Q: The target is a DUF4873 domain-containing protein from Streptomonospora, possibly a single domain of it: MSGMGDDEEEYHGPADLDFGESTAAVEAHVAGHFDPLMGAYRWVGRVAASPRVAEAVAAGRTSVLLRTPGGHEGRGTLSGPDVWGGYRVEGTGAPPFAVPEVDPARD

The starting nanobody, numbered sequentially, is: EVQLVESGGGVVQPGGSLRLSCVASRISISSSSMAWYRQTPGNQRDWLATIFGSGSIYYADSVKGRFTVSRDNAKNTVYLQMNSLRPEDTALYYCRDLNRKYWGQGTLVTVSS

In silico complex, binder last:
Amino acid sequence: MSGMGDDEEEYHGPADLDFGESTAAVEAHVAGHFDPLMGAYRWVGRVAASPRVAEAVAAGRTSVLLRTPGGHEGRGTLSGPDVWGGYRVEGTGAPPFAVPEVDPARD
Amino acid sequence: EVQLVESGGGVVQPGGSLRLSCVASRISISSSSMAWYRQTPGNQRDWLATIFGSGSIYYADSVKGRFTVSRDNAKNTVYLQMNSLRPEDTALYYCRDLNRKYWGQGTLVTVSS
Repeated sequence: MSGMGDDEEEYHGPADLDFGESTAAVEAHVAGHFDPLMGAYRWVGRVAASPRVAEAVAAGRTSVLLRTPGGHEGRGTLSGPDVWGGYRVEGTGAPPFAVPEVDPARD
Repeated sequence: EVQLVESGGGVVQPGGSLRLSCVASRISISSSSMAWYRQTPGNQRDWLATIFGSGSIYYADSVKGRFTVSRDNAKNTVYLQMNSLRPEDTALYYCRDLNRKYWGQGTLVTVSS
């Protein structure tokens, strides 16, 4: 039974990274949870290696909007690269994937 | 005022085809991420397809292979070509500018025998 997995929100798939002046298509794996201490949703993940992302980060552009095909977007910060050329991305607030609304019946 | 206007809806038989258009006024959508959704009564809008500002295109599994998104920047228009239509495709179809968060008013598609 995977009941605990139903409480985790995540996205695996294609996404668009928006650096403001340019965009890059990436493969993204992100997940998140609500952080009651901050009073905000937190999300974190990785984007796969991309020459356009590497070029943008080398130019000092690490603040991004990550958009997914369903119309969700999240503001995040890139860090890296790792040994595989990918980048960590993390943010707070609205995530780039659907989050279930609070359901009073579940409390 | 800024508007997205969908058109091309109508009544077709199962197996038929329709092409929907979404024309923008007062804004350019040539670099916007644009998406198509549909809605049946009592339900939330279902995502169908997105064309990113980067040019990459993605589809929901329910329509992949049957629907095709395209863009004509000279006409400031995004299209949804719908083939092999089924009764369950009956819905109000909307386009959306994902960058600016604008919705169109919708165009009705009815697929019935």

A: All structures and binding outcomes here are computational predictions, and none has been measured.

Q: The binder's Tyr58, in CDR2, rests against the target's Pro14 and Pro69. What does Y58V do?

A: The modelled interaction gets much stronger, and this mutant becomes the baseline. Val58 touches both prolines, while the binder's Ser54 now reaches the target's Ala25. A compact hydrophobic side chain probably lets CDR2 settle better against the proline rings.

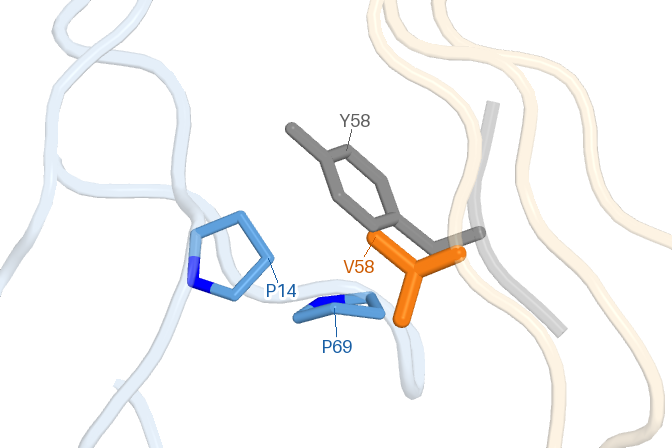
Y58V beside Pro14 and Pro69, with the old side chain gray, the new one orange and target residues blue. The close-ups each come from a single predicted structure, whose polar contacts are dashed; only those that persist from model to model count as bonds in the text.

Q: In CDR2, Phe52 covers the target's Ala15, Asp16, Thr68 and Pro69, and Gly53 grazes Asp16. What about F52W with G53D?

A: Predicted binding weakens sharply, and no reliable complex emerges. Tryptophan may be too bulky, or the new aspartate may repel Asp16.

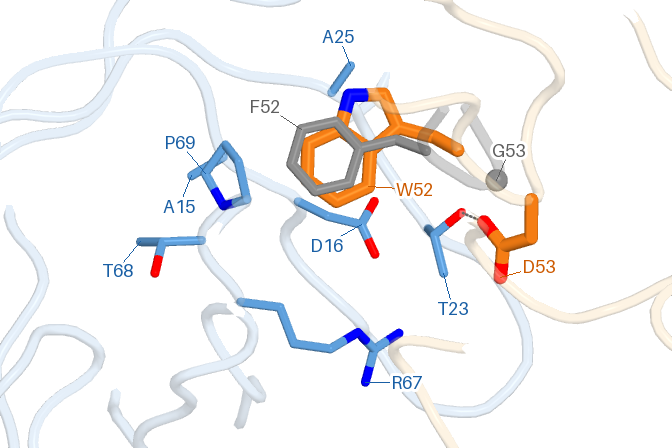
F52W and G53D near the target's Ala15, Asp16, Thr68 and Pro69.

Q: Ser54 touches Ala25 and hydrogen-bonds to the target's Asp16 through backbone and side chain. In CDR3, Lys101 forms a salt bridge with the target's Glu73. How do S54Y and K101A fare?

A: The modelled interaction is far weaker, with no dependable placement. Alanine cannot form the salt bridge, and tyrosine probably cannot mimic serine's close fit, so either could be responsible.

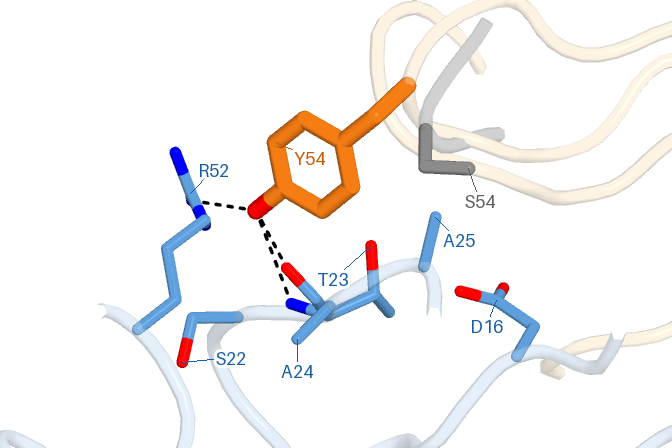
S54Y near the target's Asp16 and Ala25.

Q: Next come L98F and N99T in CDR3, where Leu98 lies against the target's Gly71 and Asn99 brushes its Arg67.

A: These weaken the modelled interaction. Phe98 touches Pro69 as well as Gly71, and the binder's Phe52 reaches Arg67, but Thr99 makes no lasting contact. The added packing brings no net benefit, and the contacts do not show why.

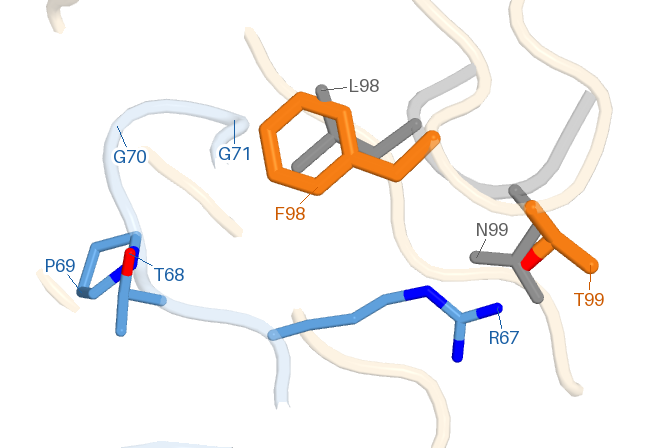
L98F and N99T beside the target's Arg67, Pro69 and Gly71.

Q: What happens with K101Q alone, at the lysine paired with Glu73?

A: The predicted interaction becomes much weaker, and the binding geometry is uncertain. Glutamine is polar but neutral, so this single substitution suggests that the positive charge matters.

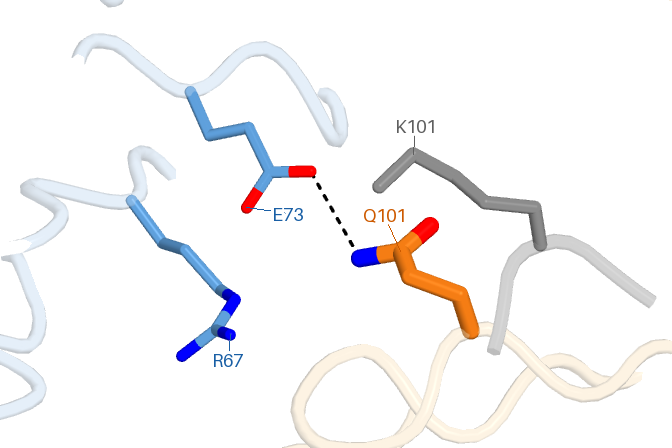
K101Q with the target's Arg67 and Glu73.

Q: Thr50, in CDR2, packs against the target's Pro69 and hydrogen-bonds to its backbone. What if T50M is paired with L98W, at the leucine touching Gly71?

A: Modelled binding falls steeply, leaving no convincing arrangement. Methionine lacks threonine's hydroxyl, and both larger side chains could crowd this target loop.

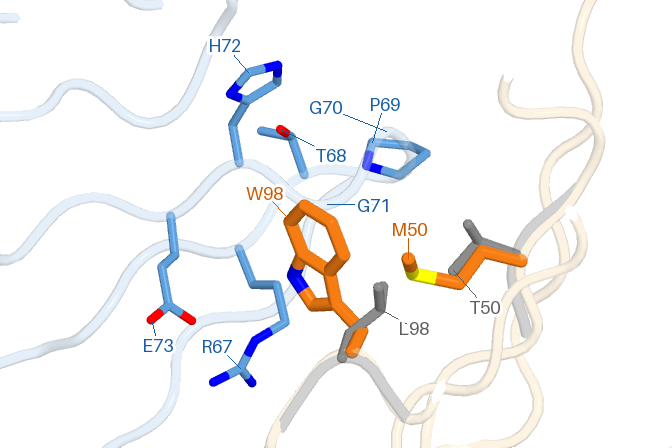
T50M and L98W overlaid on the baseline pose, along target residues Arg67 to Glu73.

Q: Arg96, in CDR3, only skims the target's Gly71, while Lys101 pairs with Glu73. What do R96S and K101L give?

A: They give a much weaker modelled interaction and no trustworthy pose. Losing Lys101's charge could be enough, as K101Q suggests, so the effect of Ser96 is unknown.

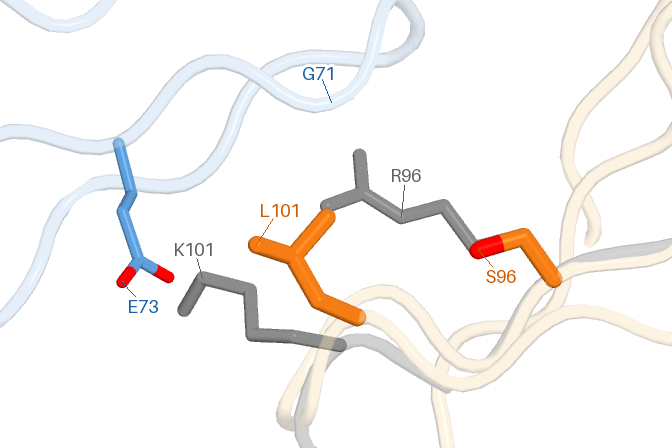
R96S and K101L overlaid on the baseline pose, near the target's Gly71 and Glu73.

Q: Phe52 spans the patch from Ala15 to Pro69, and Ser54 bonds to Asp16. How about F52W with S54T?

A: Predicted binding is far weaker, without a well-defined complex. Threonine keeps a hydroxyl but adds a methyl group. Both mutants with Trp52 fare badly, hinting at limited room, though neither isolates it.

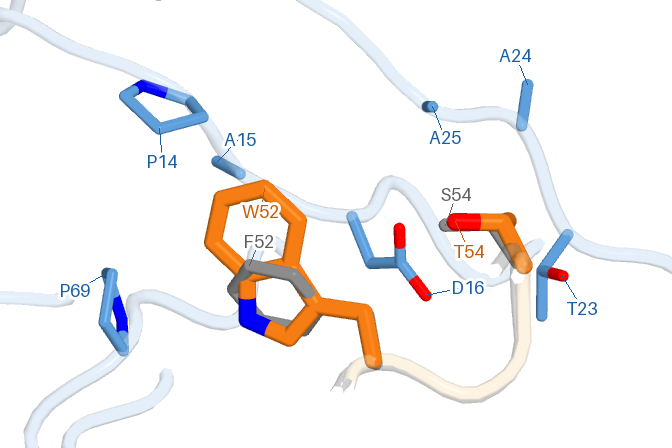
F52W and S54T overlaid on the baseline pose, near the target's Asp16, Ala25 and Pro69.

Q: What about F52L on that same patch, with R96T at the arginine skimming Gly71?

A: The modelled interaction gets stronger, and both substitutions enter the baseline. Leu52 touches the target's Pro14, Ala15, Asp16 and Pro69, while Thr96 has no steady contact. The binder's Gly53 gains a backbone hydrogen bond to Asp16, although its framework residues Tyr37 and Trp47 lose their bonds to the backbones of Gly70 and Pro69. Leucine may let CDR2 sit closer, but the credit cannot be divided.

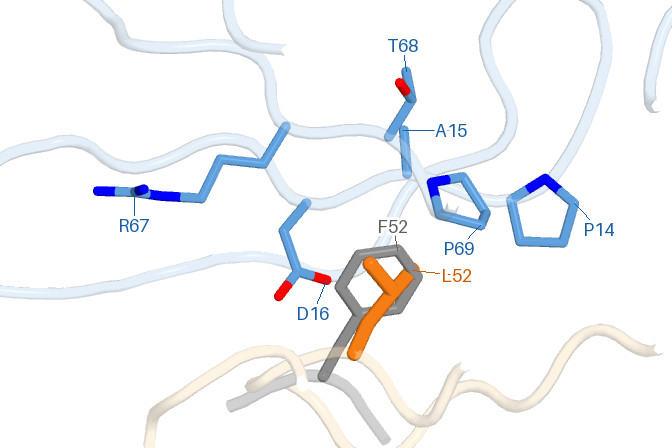
F52L among the target's Pro14, Ala15, Asp16 and Pro69.

Q: Thr50 bonds to Pro69, and Ser54 to Asp16. What follows from T50E and S54R?

A: The modelled interaction weakens greatly, and the binder adopts a different pose. Glu50 pairs with the target's Arg42 and Arg88 and touches Val44, while Arg54 pairs with Glu9 and touches His33. These salt bridges apparently cannot make up for the original fit.

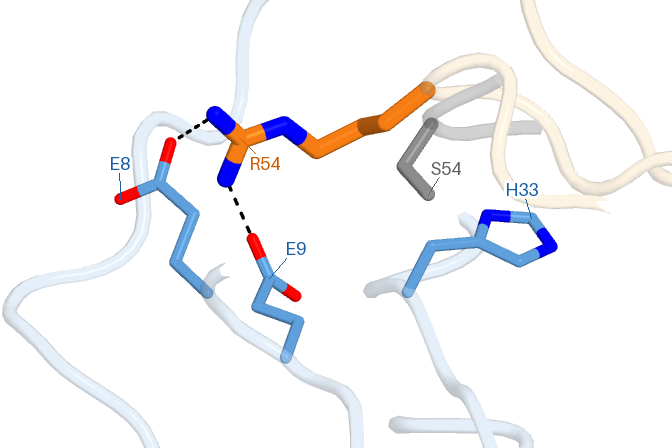
S54R near the target's Glu8, Glu9 and His33, with the baseline binder laid onto the mutant's pose.

Q: Leu98 still lies against Gly71. What does L98H do alone?

A: In this baseline, which carries Thr96, predicted binding drops sharply and no pose is credible. The earlier contacts offer no clear explanation.

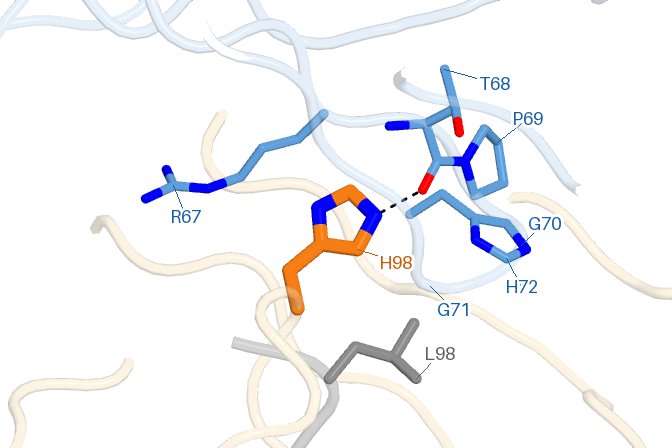
L98H beside target residues Arg67 to His72.

Q: Val58 sits on Pro14 and Pro69, and Asn99 now packs against the target's Arg67. How do V58G and N99D fare?

A: They make the modelled interaction much weaker. Gly58 scarcely reaches Pro69, and Asp99 only grazes Arg67 despite their opposite charges. The binder's Leu52 loses Pro14, though Trp47 gains packing on Pro69 and Gly70. Removing valine's cover over the prolines is a plausible cause, but it is not isolated.

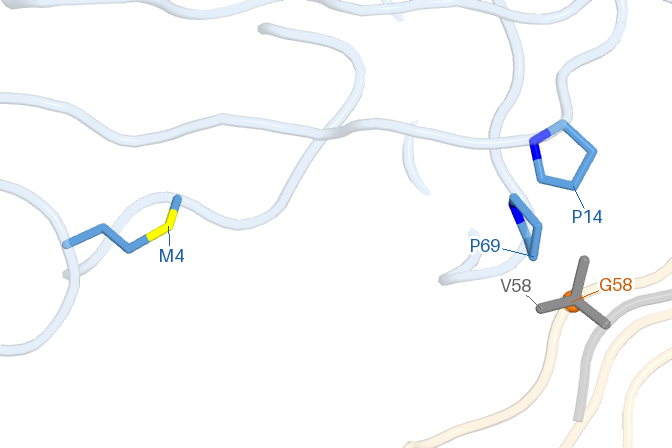
V58G near the target's Pro14 and Pro69.

Q: Thr96 has no lasting target contact, and Leu98 touches Gly71. What about T96R together with L98H?

A: The modelled interaction strengthens, making this mutant the baseline. His98 packs against the target's Gly70 and Gly71 and hydrogen-bonds to Gly71's backbone. Tyr37 and Trp47 regain their hydrogen bonds, while Leu52 loses Pro14. Only position 96 separates this mutant from L98H alone, so histidine's success depends on that neighbor. Arg96 makes no steady target contact and may instead help shape CDR3.

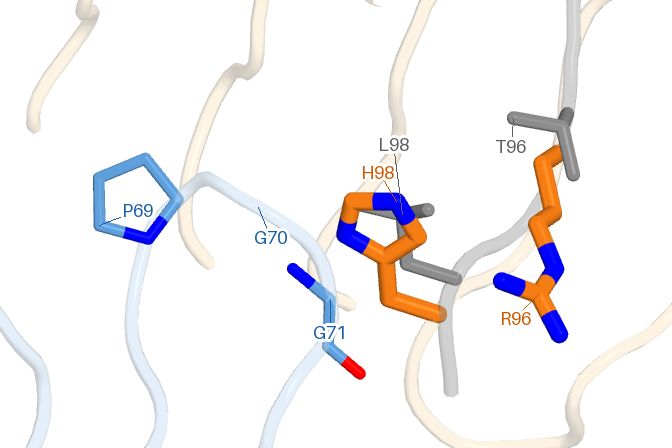
T96R and L98H near the target's Pro69, Gly70 and Gly71.

Q: Leu52 now touches Ala15, Asp16 and Pro69, and His98 lies along Gly70 and Gly71. What do L52Y and H98T do?

A: Predicted binding gets far weaker, with no reliable placement. Tyrosine may crowd the patch, and threonine may be too short to replace histidine's contacts.

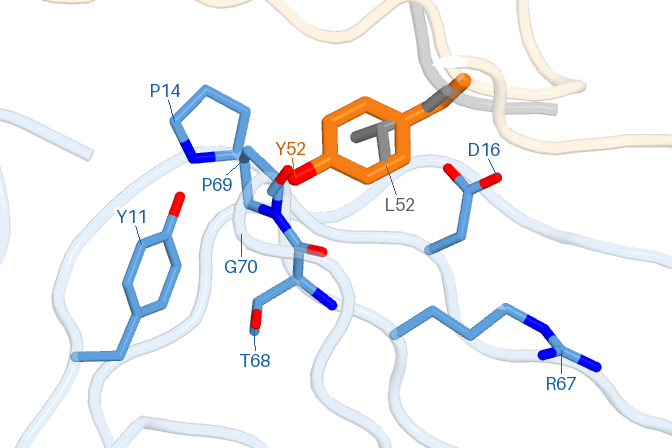
L52Y overlaid on the baseline pose, near the target's Pro14, Asp16 and Pro69.

Q: Leu52 and Val58 both touch Pro69, with Val58 also covering Pro14. What about L52K and V58L?

A: The modelled interaction suffers a large loss, and the complex is poorly defined. Despite nearby Asp16, lysine may put a charge into a largely nonpolar patch, or Leu58 may fit the prolines less well.

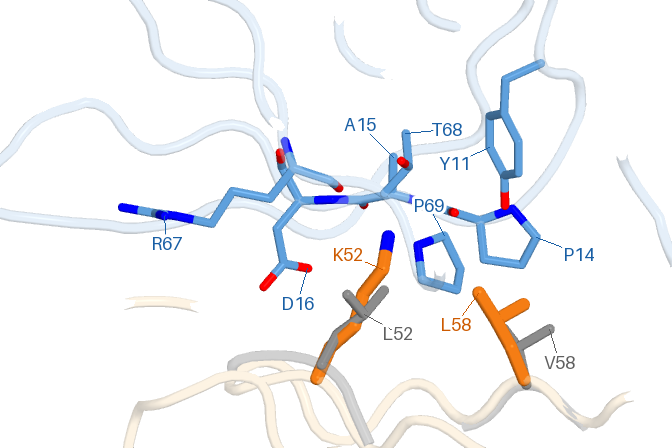
L52K and V58L overlaid on the baseline pose, near the target's Pro14, Asp16 and Pro69.

Q: Thr50 packs on Pro69 and bonds to its backbone. How does T50I fare alone?

A: Modelled binding is much weaker, and no convincing pose appears. Isoleucine keeps the branching but trades the hydroxyl for a larger nonpolar group. Together with the methionine and glutamate mutants, this suggests a need for a small hydrogen-bond donor.

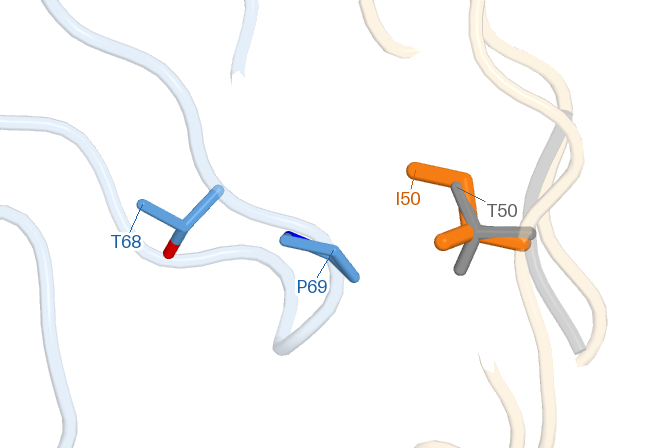
T50I beside the target's Thr68 and Pro69.

Q: In CDR2, Ser56 lightly touches the target's Pro14 and Ala25, and Tyr59 has no steady contact. What do S56P and Y59G give?

A: The predicted interaction weakens greatly. Pro56 just brushes Pro14, and Gly59 stays out of contact. Leu52 regains Pro14, but His98 loses its packing on Gly70 and its bond to Gly71. Proline restricts the backbone and glycine loosens it, so either might shift the binding surface.

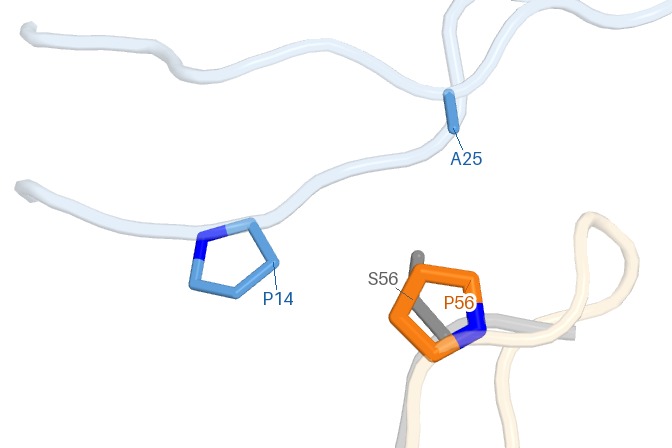
S56P near the target's Pro14 and Ala25.

Q: Leu52 packs on Ala15, Asp16 and Pro69, while Ser54 bonds to Asp16 and touches Ala25. What about L52N with S54A?

A: The modelled interaction gets far weaker, with no dependable pose. Asparagine makes a hydrophobic contact polar, and alanine removes a hydrogen-bonding hydroxyl; either could account for it.

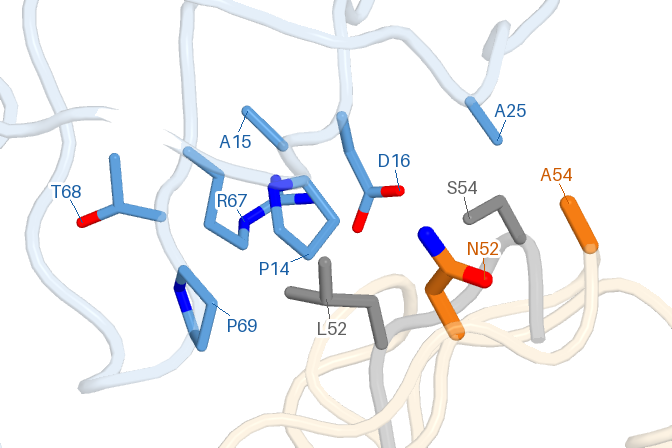
L52N and S54A near the target's Ala15, Asp16, Ala25 and Pro69.

Q: Which design comes out best overall?

A: The one carrying F52L, Y58V and L98H, with Arg96 restored. Its predicted binding is much stronger than the starting design's, and its interface is modelled with confidence.

Its sequence is: EVQLVESGGGVVQPGGSLRLSCVASRISISSSSMAWYRQTPGNQRDWLATILGSGSIVYADSVKGRFTVSRDNAKNTVYLQMNSLRPEDTALYYCRDHNRKYWGQGTLVTVSS

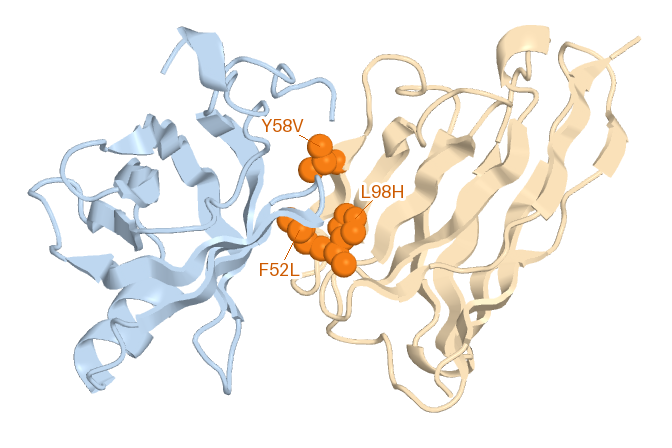
The final complex, with the target pale blue, the binder pale orange and side chains that differ from the start as orange spheres.

Q: What does this target want from a binder?

A: The predictions favor compact hydrophobic side chains over its Pro14, Ala15 and Pro69: valine at binder position 58 and, less certainly, leucine at 52. They favor hydrogen bonds to the backbone of its Pro69 to Gly71 loop, supplied by the binder's Tyr37, Trp47, Thr50 and His98, with histidine helping when accompanied by Arg96. The binder's small Gly53 and Ser54 engage the target's Asp16, Asn99 rests on Arg67, and Lys101 supplies a positive charge for Glu73.

The clearest things to avoid are neutralizing Lys101, replacing Thr50 with a larger nonpolar residue, and pairing His98 with Thr96. Tryptophan, tyrosine or polar residues at 52, replacements for Ser54, and proline or glycine at 56, 58 or 59 also accompany weaker predicted binding, though only in paired substitutions.